Designing a minibinder against a RimJ/RimL acetyltransferase

The target is a RimJ/RimL family protein N-acetyltransferase from Sphingobacteriaceae.

Target sequence: MAIQLETDRLILKQFSEEDAAYLFELNNDPDVTRYVGEGAYKSIDDVRNFIKNYNQYEQYAQGRLNMFNKQTGEYIGWCGLKYLADKNYSDLGYRLLKRHWGKGYATEAAIACLDYGFKVLNLDKIIGTAMKENTASINVFKKLGLKYSHDNDCGEQPGVVYVITKENWGM

Starting binder: MLELRFQRATFRSARRQIANGLPSDEAMEATRELDRTNFRIIARRLRDGADEETDERDARELVRAADEAVARILERRRR

This is the structural model for those sequences.
């Protein structure tokens, strides 16, 4: 079996080709992708190919995890870690369907992902990046205890990097 | 998860010993190699499950990787 995390309301599990239509909808909503540099997928088959070639789980015991409501099975979005091998640390990210915004799901899932990263993977630190104008994402970082580290442009857009360490997470 | 406690302590001790010396490309690479072994072991345990036999195998592999990484760095620092 694969990476699976559980929270009060959520089951987090690996991308699966069977769920490709959910990821297609998520990434093809311009409101969802407003602050990300990814283009829309051309087809659900392109999503299946992305999932098939997604190697974060096997190589690093990390990766983005689909979020499902535990009681209803409804797809909410994804949250997870991405190992940056050239830097030897990990990035926390999340993306939710617009109808599920404002309900605390991102924070709830991210807590589980940070616990997994610090306690199971023994990571020293995890970062979060966002465009400066993406105040919703930055507020989630702050609620999780991530601290401002430095500016770092996201392409041509002003961006920020927030950081949390193993020591600070144990607080 | 109890079986991972010993493996985790050994892993952390090795990373700490590597970090206590002067920074170097060798120390950074040794840390990466040790981390990759740790992640591969964890991924395999998540995929395949764990039992007494795999716990013993995984513990030996992680301890061996940790001991080798530390020994290599200590040997280089003596020169």
């Amino acid at each position: 079996m694969a990476i699976q995390l559980e929270t009060d309301r959520l089951i987090l599990k690996q991308f699966s080709e069977e769920d490709a239509a959910y990821l297609f909808e998520l990434n093809n909503d311009p409101d969802v992708t407003r602050y990300v540099g990814e283009g829309a997928y051309k087809s659900i088959d392109d999503v299946r190919n992305f999932i098939k070639n997604y190697n974060q789980y096997e190589q690093y015991a990390q990766g983005r995890l689909n979020m499902f409501n535990k009681q209803t099975g409804e797809y909410i979005g994804w949250c997870g870690l991405k190992y940056l091998a050239d830097k030897n640390y990990s990035d926390l990210g999340y993306r939710l369907l617009k109808r599920h915004w404002g309900k605390g799901y991102a924070t709830e899932a991210a807590i589980a992902c940070l616990d997994y990263g610090f306690k199971v993977l023994n990571l020293d630190k995890i970062i979060g990046t966002a465009m400066k104008e993406n105040t919703a994402s930055i507020n989630v970082f702050k609620k999780l205890g991530l601290k401002y580290s430095h500016d770092n442009d996201c392409g041509e857009q002003p961006g920020v990097v927030y950081v949390i360490t193993k020591e600070n997470w144990g607080m | 998860m109890l079986e991972l406690r010993f493996q985790r302590a050994t892993f952390r001790s090795a990373r700490r010993q590597i970090a206590n010396g002067l920074p170097s490309d060798e120390a950074m690479e040794a840390t990466r190699e040790l981390d990759r072994t740790n992640f591969r072991i964890i991924a395999r345990r998540l995929r395949d499950g764990a039992d007494e036999e795999t716990d013993e195998r995984d513990a030996r592999e992680l301890v061996r990787a940790a001991d080798e990484a530390v020994a290599r760095i200590l040997e280089r620092r003596r020169r």

All structures and outcomes here are computed predictions, and none has been measured.

Trial 1 makes D35→R in the binder's second helix and is expected to enhance affinity. The aspartate hydrogen-bonds to target N88. Arginine keeps that bond and adds a salt bridge to target D124, so the gain probably comes from placing a positive charge near an acidic residue. This variant becomes the incumbent, the design to beat.

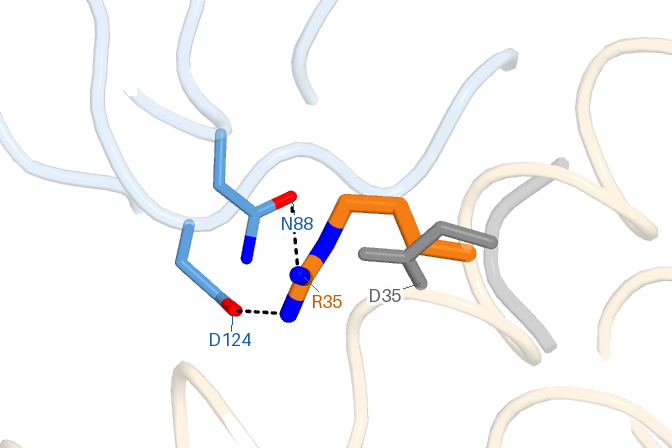
D35→R beside target N88 and D124, with the old side chain gray, the new one orange and target residues blue. Throughout, dashed lines are the polar contacts of just the one model drawn; only those that persist from model to model count as bonds in the text.

Trial 2, F39→A in the same helix, is predicted to weaken binding greatly. Phenylalanine packs against target Y60, Y83, L121 and L123, whereas the alanine variant cannot be placed with confidence. A methyl group is presumably too small to cover this aromatic and aliphatic patch. F39 stays.

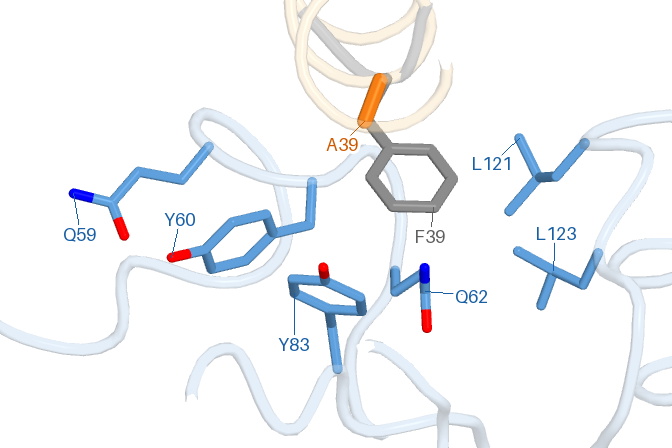
F39→A with target Y60, Y83, L121 and L123.

Trial 3 pairs M1→Q at the binder's N-terminus with R15→K in its first helix, and is predicted to be harmless but no improvement. Glutamine gives up methionine's packing on target Y116 and V120, while binder L4 picks up V120. Lysine, also positive, preserves arginine's salt bridge to target D124. Neither mutation is kept.

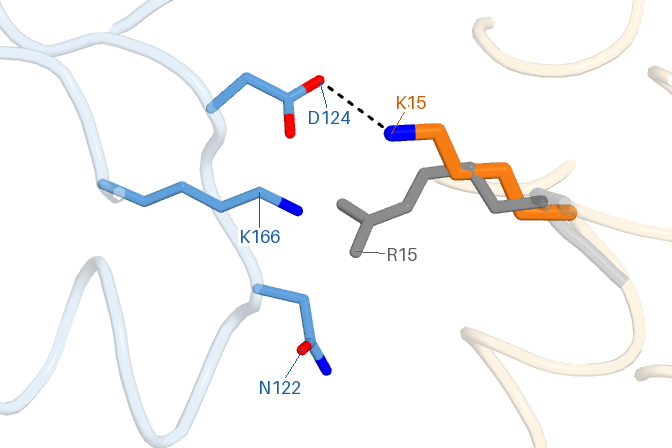
R15→K near target N122, D124 and K166.

In trial 4, F11→Q in the first helix and R36→I in the second are expected to leave affinity about unchanged. Glutamine loses the ring's contact with target N122. Isoleucine trades hydrogen bonds to target Y83 and the A85 backbone for packing on Y60 and Y83, and binder R15 loses its salt bridge. Gains and losses may cancel, and the incumbent stands.

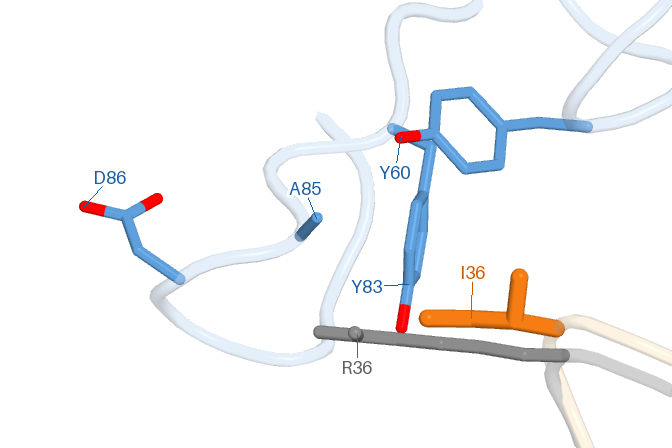
R36→I beside target Y60, Y83, A85 and D86.

Trial 5 combines R32→A, N38→G and F39→A, all in the second helix, and is computed to be highly unfavorable. In the incumbent, R32 rests on target N88, N38 grazes target L121, and F39 covers the hydrophobic patch. The variant has no reliable binding position and is dropped. F39→A does similar damage alone, so little can be learned about the other two.

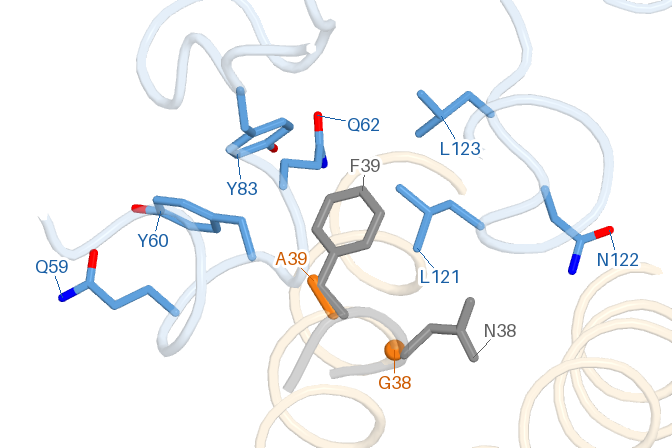
F39→A and N38→G with target Y60, Y83, L121 and L123.

Trial 6 introduces R8→Y in the first helix with F39→H and R40→H in the second. Together they are predicted to be very harmful and are rejected. Binder R8 had packed on target V120 and R40 had brushed target Q59, but the new complex is too uncertain to interpret. Histidine, smaller and more polar than phenylalanine, may suit the patch under position 39 poorly, although no mutation is isolated here.

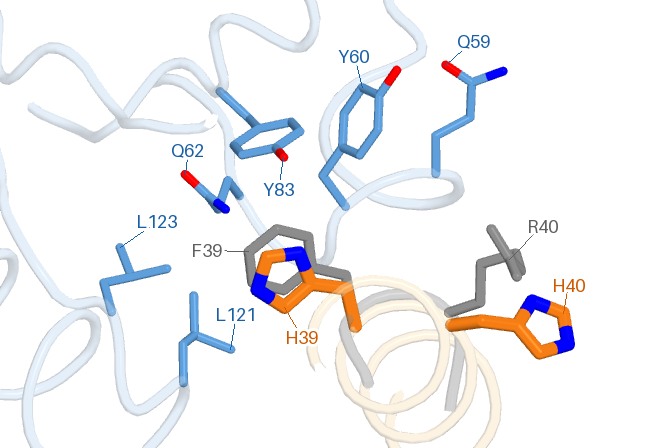
F39→H and R40→H near target Q59, Y60, Y83 and L123.

Trial 7 tests R8→S alone, which is predicted to strengthen binding. Where arginine lay against target V120, serine hydrogen-bonds to target N122, and binder L4 now packs on V120. A short side chain with a hydroxyl plausibly lets the first helix settle close to the target's loop. The variant takes over as incumbent.

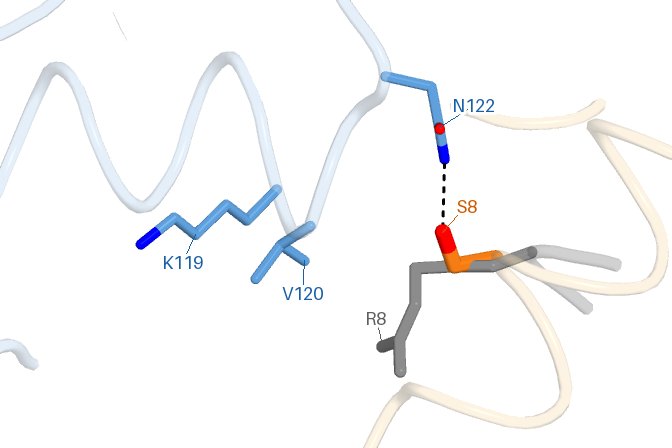
R8→S beside target K119, V120 and N122.

Trial 8, with E3→A in the first helix and I42→M in the second, is computed to be favorable. Position 3 has no lasting target contact before or after. Isoleucine packs on target A61 and L121, while the more flexible methionine only skims these and V120. Elsewhere, binder S8 gains hydrogen bonds with the target's V120 backbone and N122, and binder L4 reaches target Y116, though F39 loses L121. The helices may be seating better, but neither mutation can claim the credit. Both are carried forward.

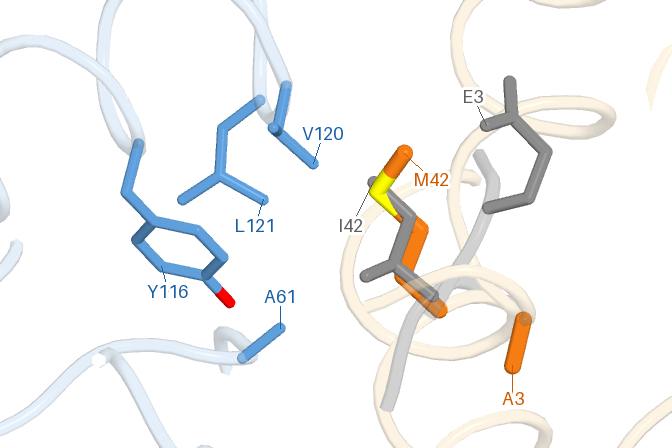
I42→M and E3→A with target A61, Y116, V120 and L121.

L4→F, near the start of the first helix, is expected to reduce affinity in trial 9. Leucine packs on both target Y116 and V120, but phenylalanine retains only V120. The flat, rigid ring seems a poorer fit despite being hydrophobic, and L4 remains.

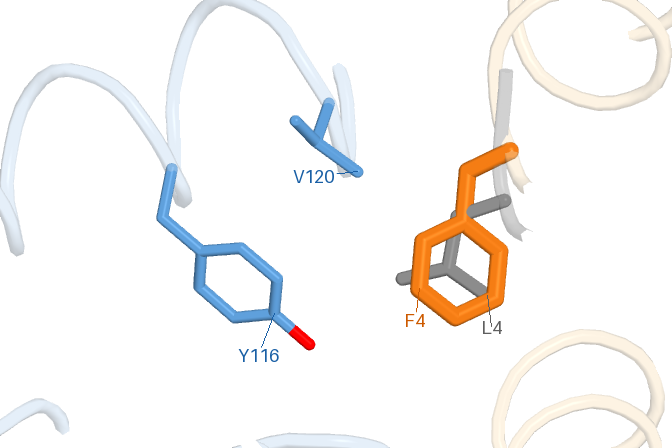
L4→F beside target Y116 and V120.

Trial 10 brings together A19→E in the first helix and R32→N and R40→K in the second, a set predicted to be helpful. Position 19 makes no stable target contact either way, and lysine brushes target Q59 as arginine did. Asparagine still packs on target N88 but gives up hydrogen bonds to the backbone of A85 and D86. Binder R36 meanwhile switches its hydrogen bond from target A85 to N88. These contacts do not clearly explain the gain. All three mutations enter the incumbent.

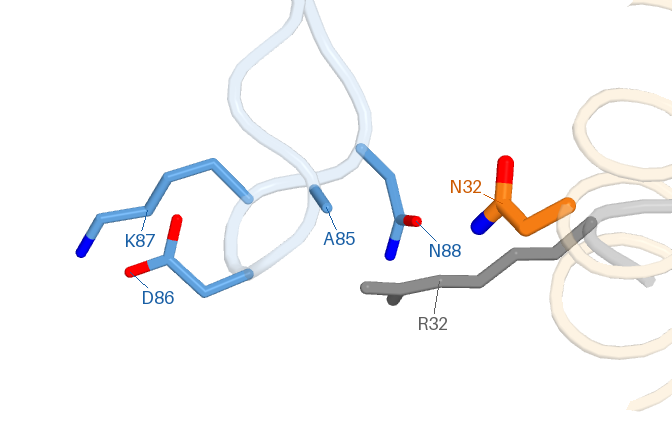
R32→N beside target A85, D86, K87 and N88.

In trial 11, F11→G in the first helix is predicted to weaken binding sharply. The packing on target N122 disappears, as do the hydrogen bonds from binder S8 to the backbone of target K119 and V120. Glutamine also lost the N122 contact in trial 4, with no net cost alongside R36→I, so glycine's tendency to loosen a helix may matter more than the missing ring. F11 is retained.

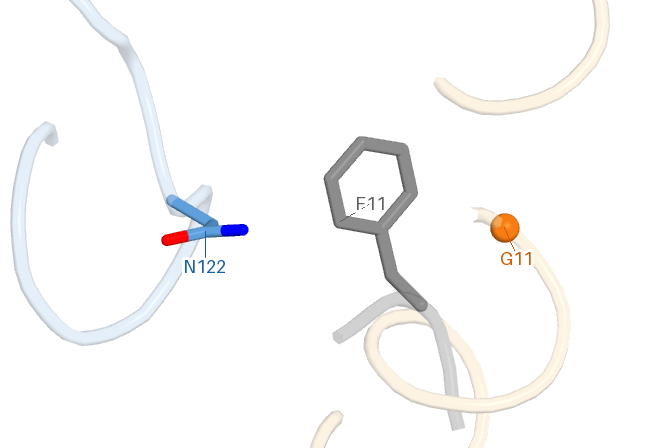
F11→G next to target N122.

Trial 12 couples R15→N in the first helix with L46→D in the second and is computed to be strongly unfavorable. The binder adopts a different pose. Asparagine loses the salt bridge to target D124 and just grazes target M1, while aspartate hydrogen-bonds to target Y60 in place of leucine's packing on target I3. Removing a charge pair or putting a carboxylate at a hydrophobic contact could each be responsible. Both mutations are discarded.

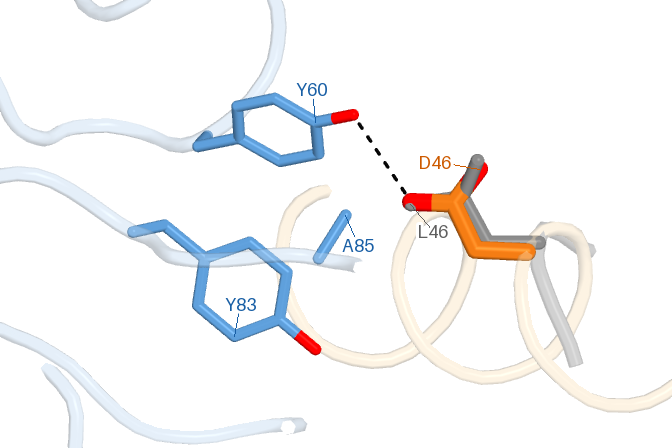
L46→D with target Y60, Y83 and A85.

Trial 13 makes S8→V and is expected to reduce affinity severely. Serine hydrogen-bonds to target N122 and the backbone of K119 and V120, whereas valine makes no persistent contact. Binder L4 also loses target V120, and binder F11 and R12 lose target N122. Branched and lacking a hydroxyl, valine probably unseats this stretch of helix. The incumbent is unchanged.

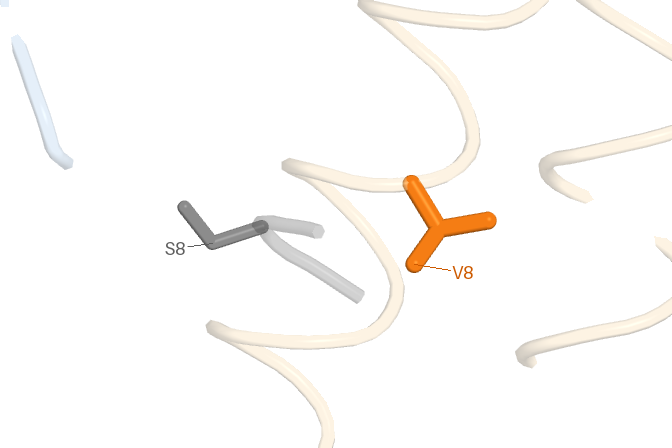
A close-up of S8→V in the binder.

Trial 14 joins S8→E with N32→R and K40→R, and is predicted to be very harmful. No dependable pose emerges, leaving serine's hydrogen bonds and the contacts with target N88 and Q59 unaccounted for. Both arginines were tolerated in earlier incumbents, so suspicion falls on glutamate, which cannot donate hydrogen bonds to backbone carbonyls. That remains an inference, and the set is rejected.

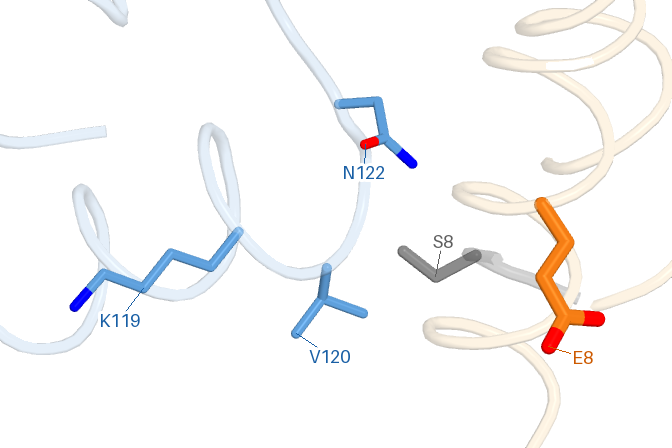
S8→E with target K119, V120 and N122.

S8→K, in trial 15, is predicted to weaken binding substantially. Lysine makes only a glancing contact with target K119 in place of serine's hydrogen bonds, and binder R12 loses its bond to target N122. Lysine can donate hydrogen bonds, but like the original arginine it is probably too long to reproduce serine's close fit. S8 stays.

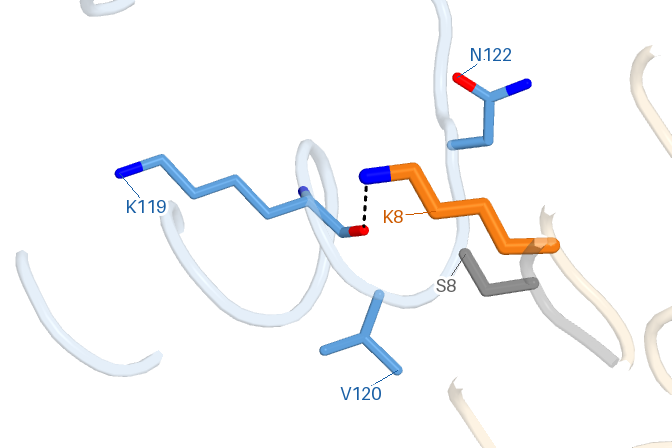
S8→K beside target K119, V120 and N122.

Trial 16 places L46→F in the second helix and is computed to be markedly unfavorable. Leucine packs on target I3, while the ring lies against target L5, Y116 and V120, and the binder shifts. Binder L4 loses V120, and S8 loses its hydrogen bonds to the K119 and V120 backbone. The added bulk apparently gains local packing at the first helix's expense, so L46 is kept.

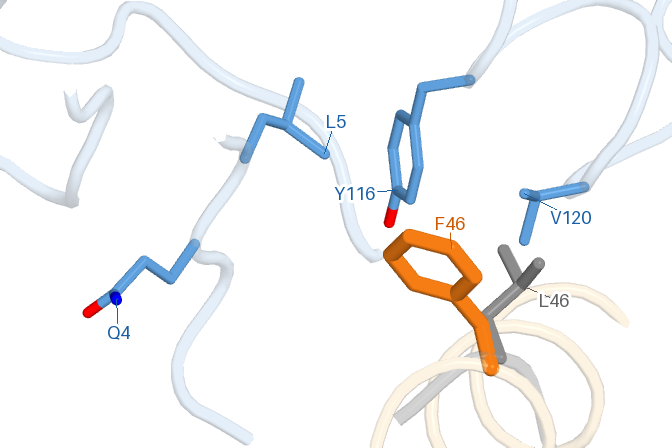
L46→F with target Q4, L5, Y116 and V120.

The best design is the incumbent from trial 10, carrying E3→A, R8→S, A19→E, R32→N, D35→R, R40→K and I42→M. Its interface is modelled with confidence, and it is predicted to bind far better than the starting design.

Final binder: MLALRFQSATFRSARRQIENGLPSDEAMEATNELRRTNFKIMARRLRDGADEETDERDARELVRAADEAVARILERRRR

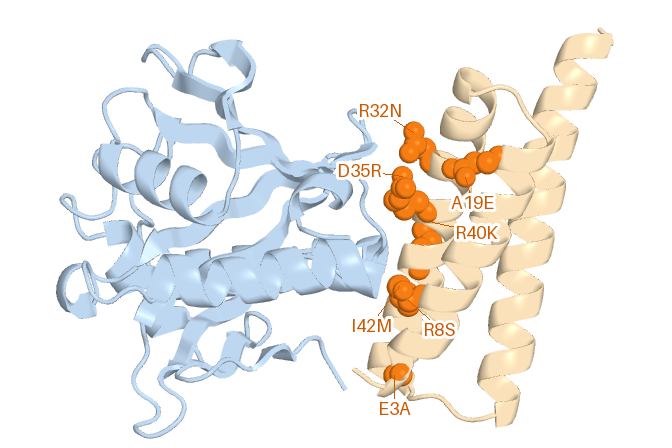
The final complex, with the target pale blue, the binder pale orange and side chains that differ from the start as orange spheres.

The predictions favor a binder that pairs hydrophobic packing with close hydrogen bonding. Position 39 needs a large nonpolar side chain such as phenylalanine against target Y60, Y83 and L123. Position 8 does best with serine, small and polar, against target K119, V120 and N122, with binder F11 and R12 also meeting N122. Arginine at 35 complements target D124, as does arginine or lysine at 15. Leucine suits position 4, on target Y116 and V120, and position 46, on target I3.

The same predictions argue against alanine at 39, glycine at 11, branched or long side chains at 8, and phenylalanine at 4 or 46. Histidine at 39 and aspartate at 46 are also suspect, though each appears only alongside other mutations.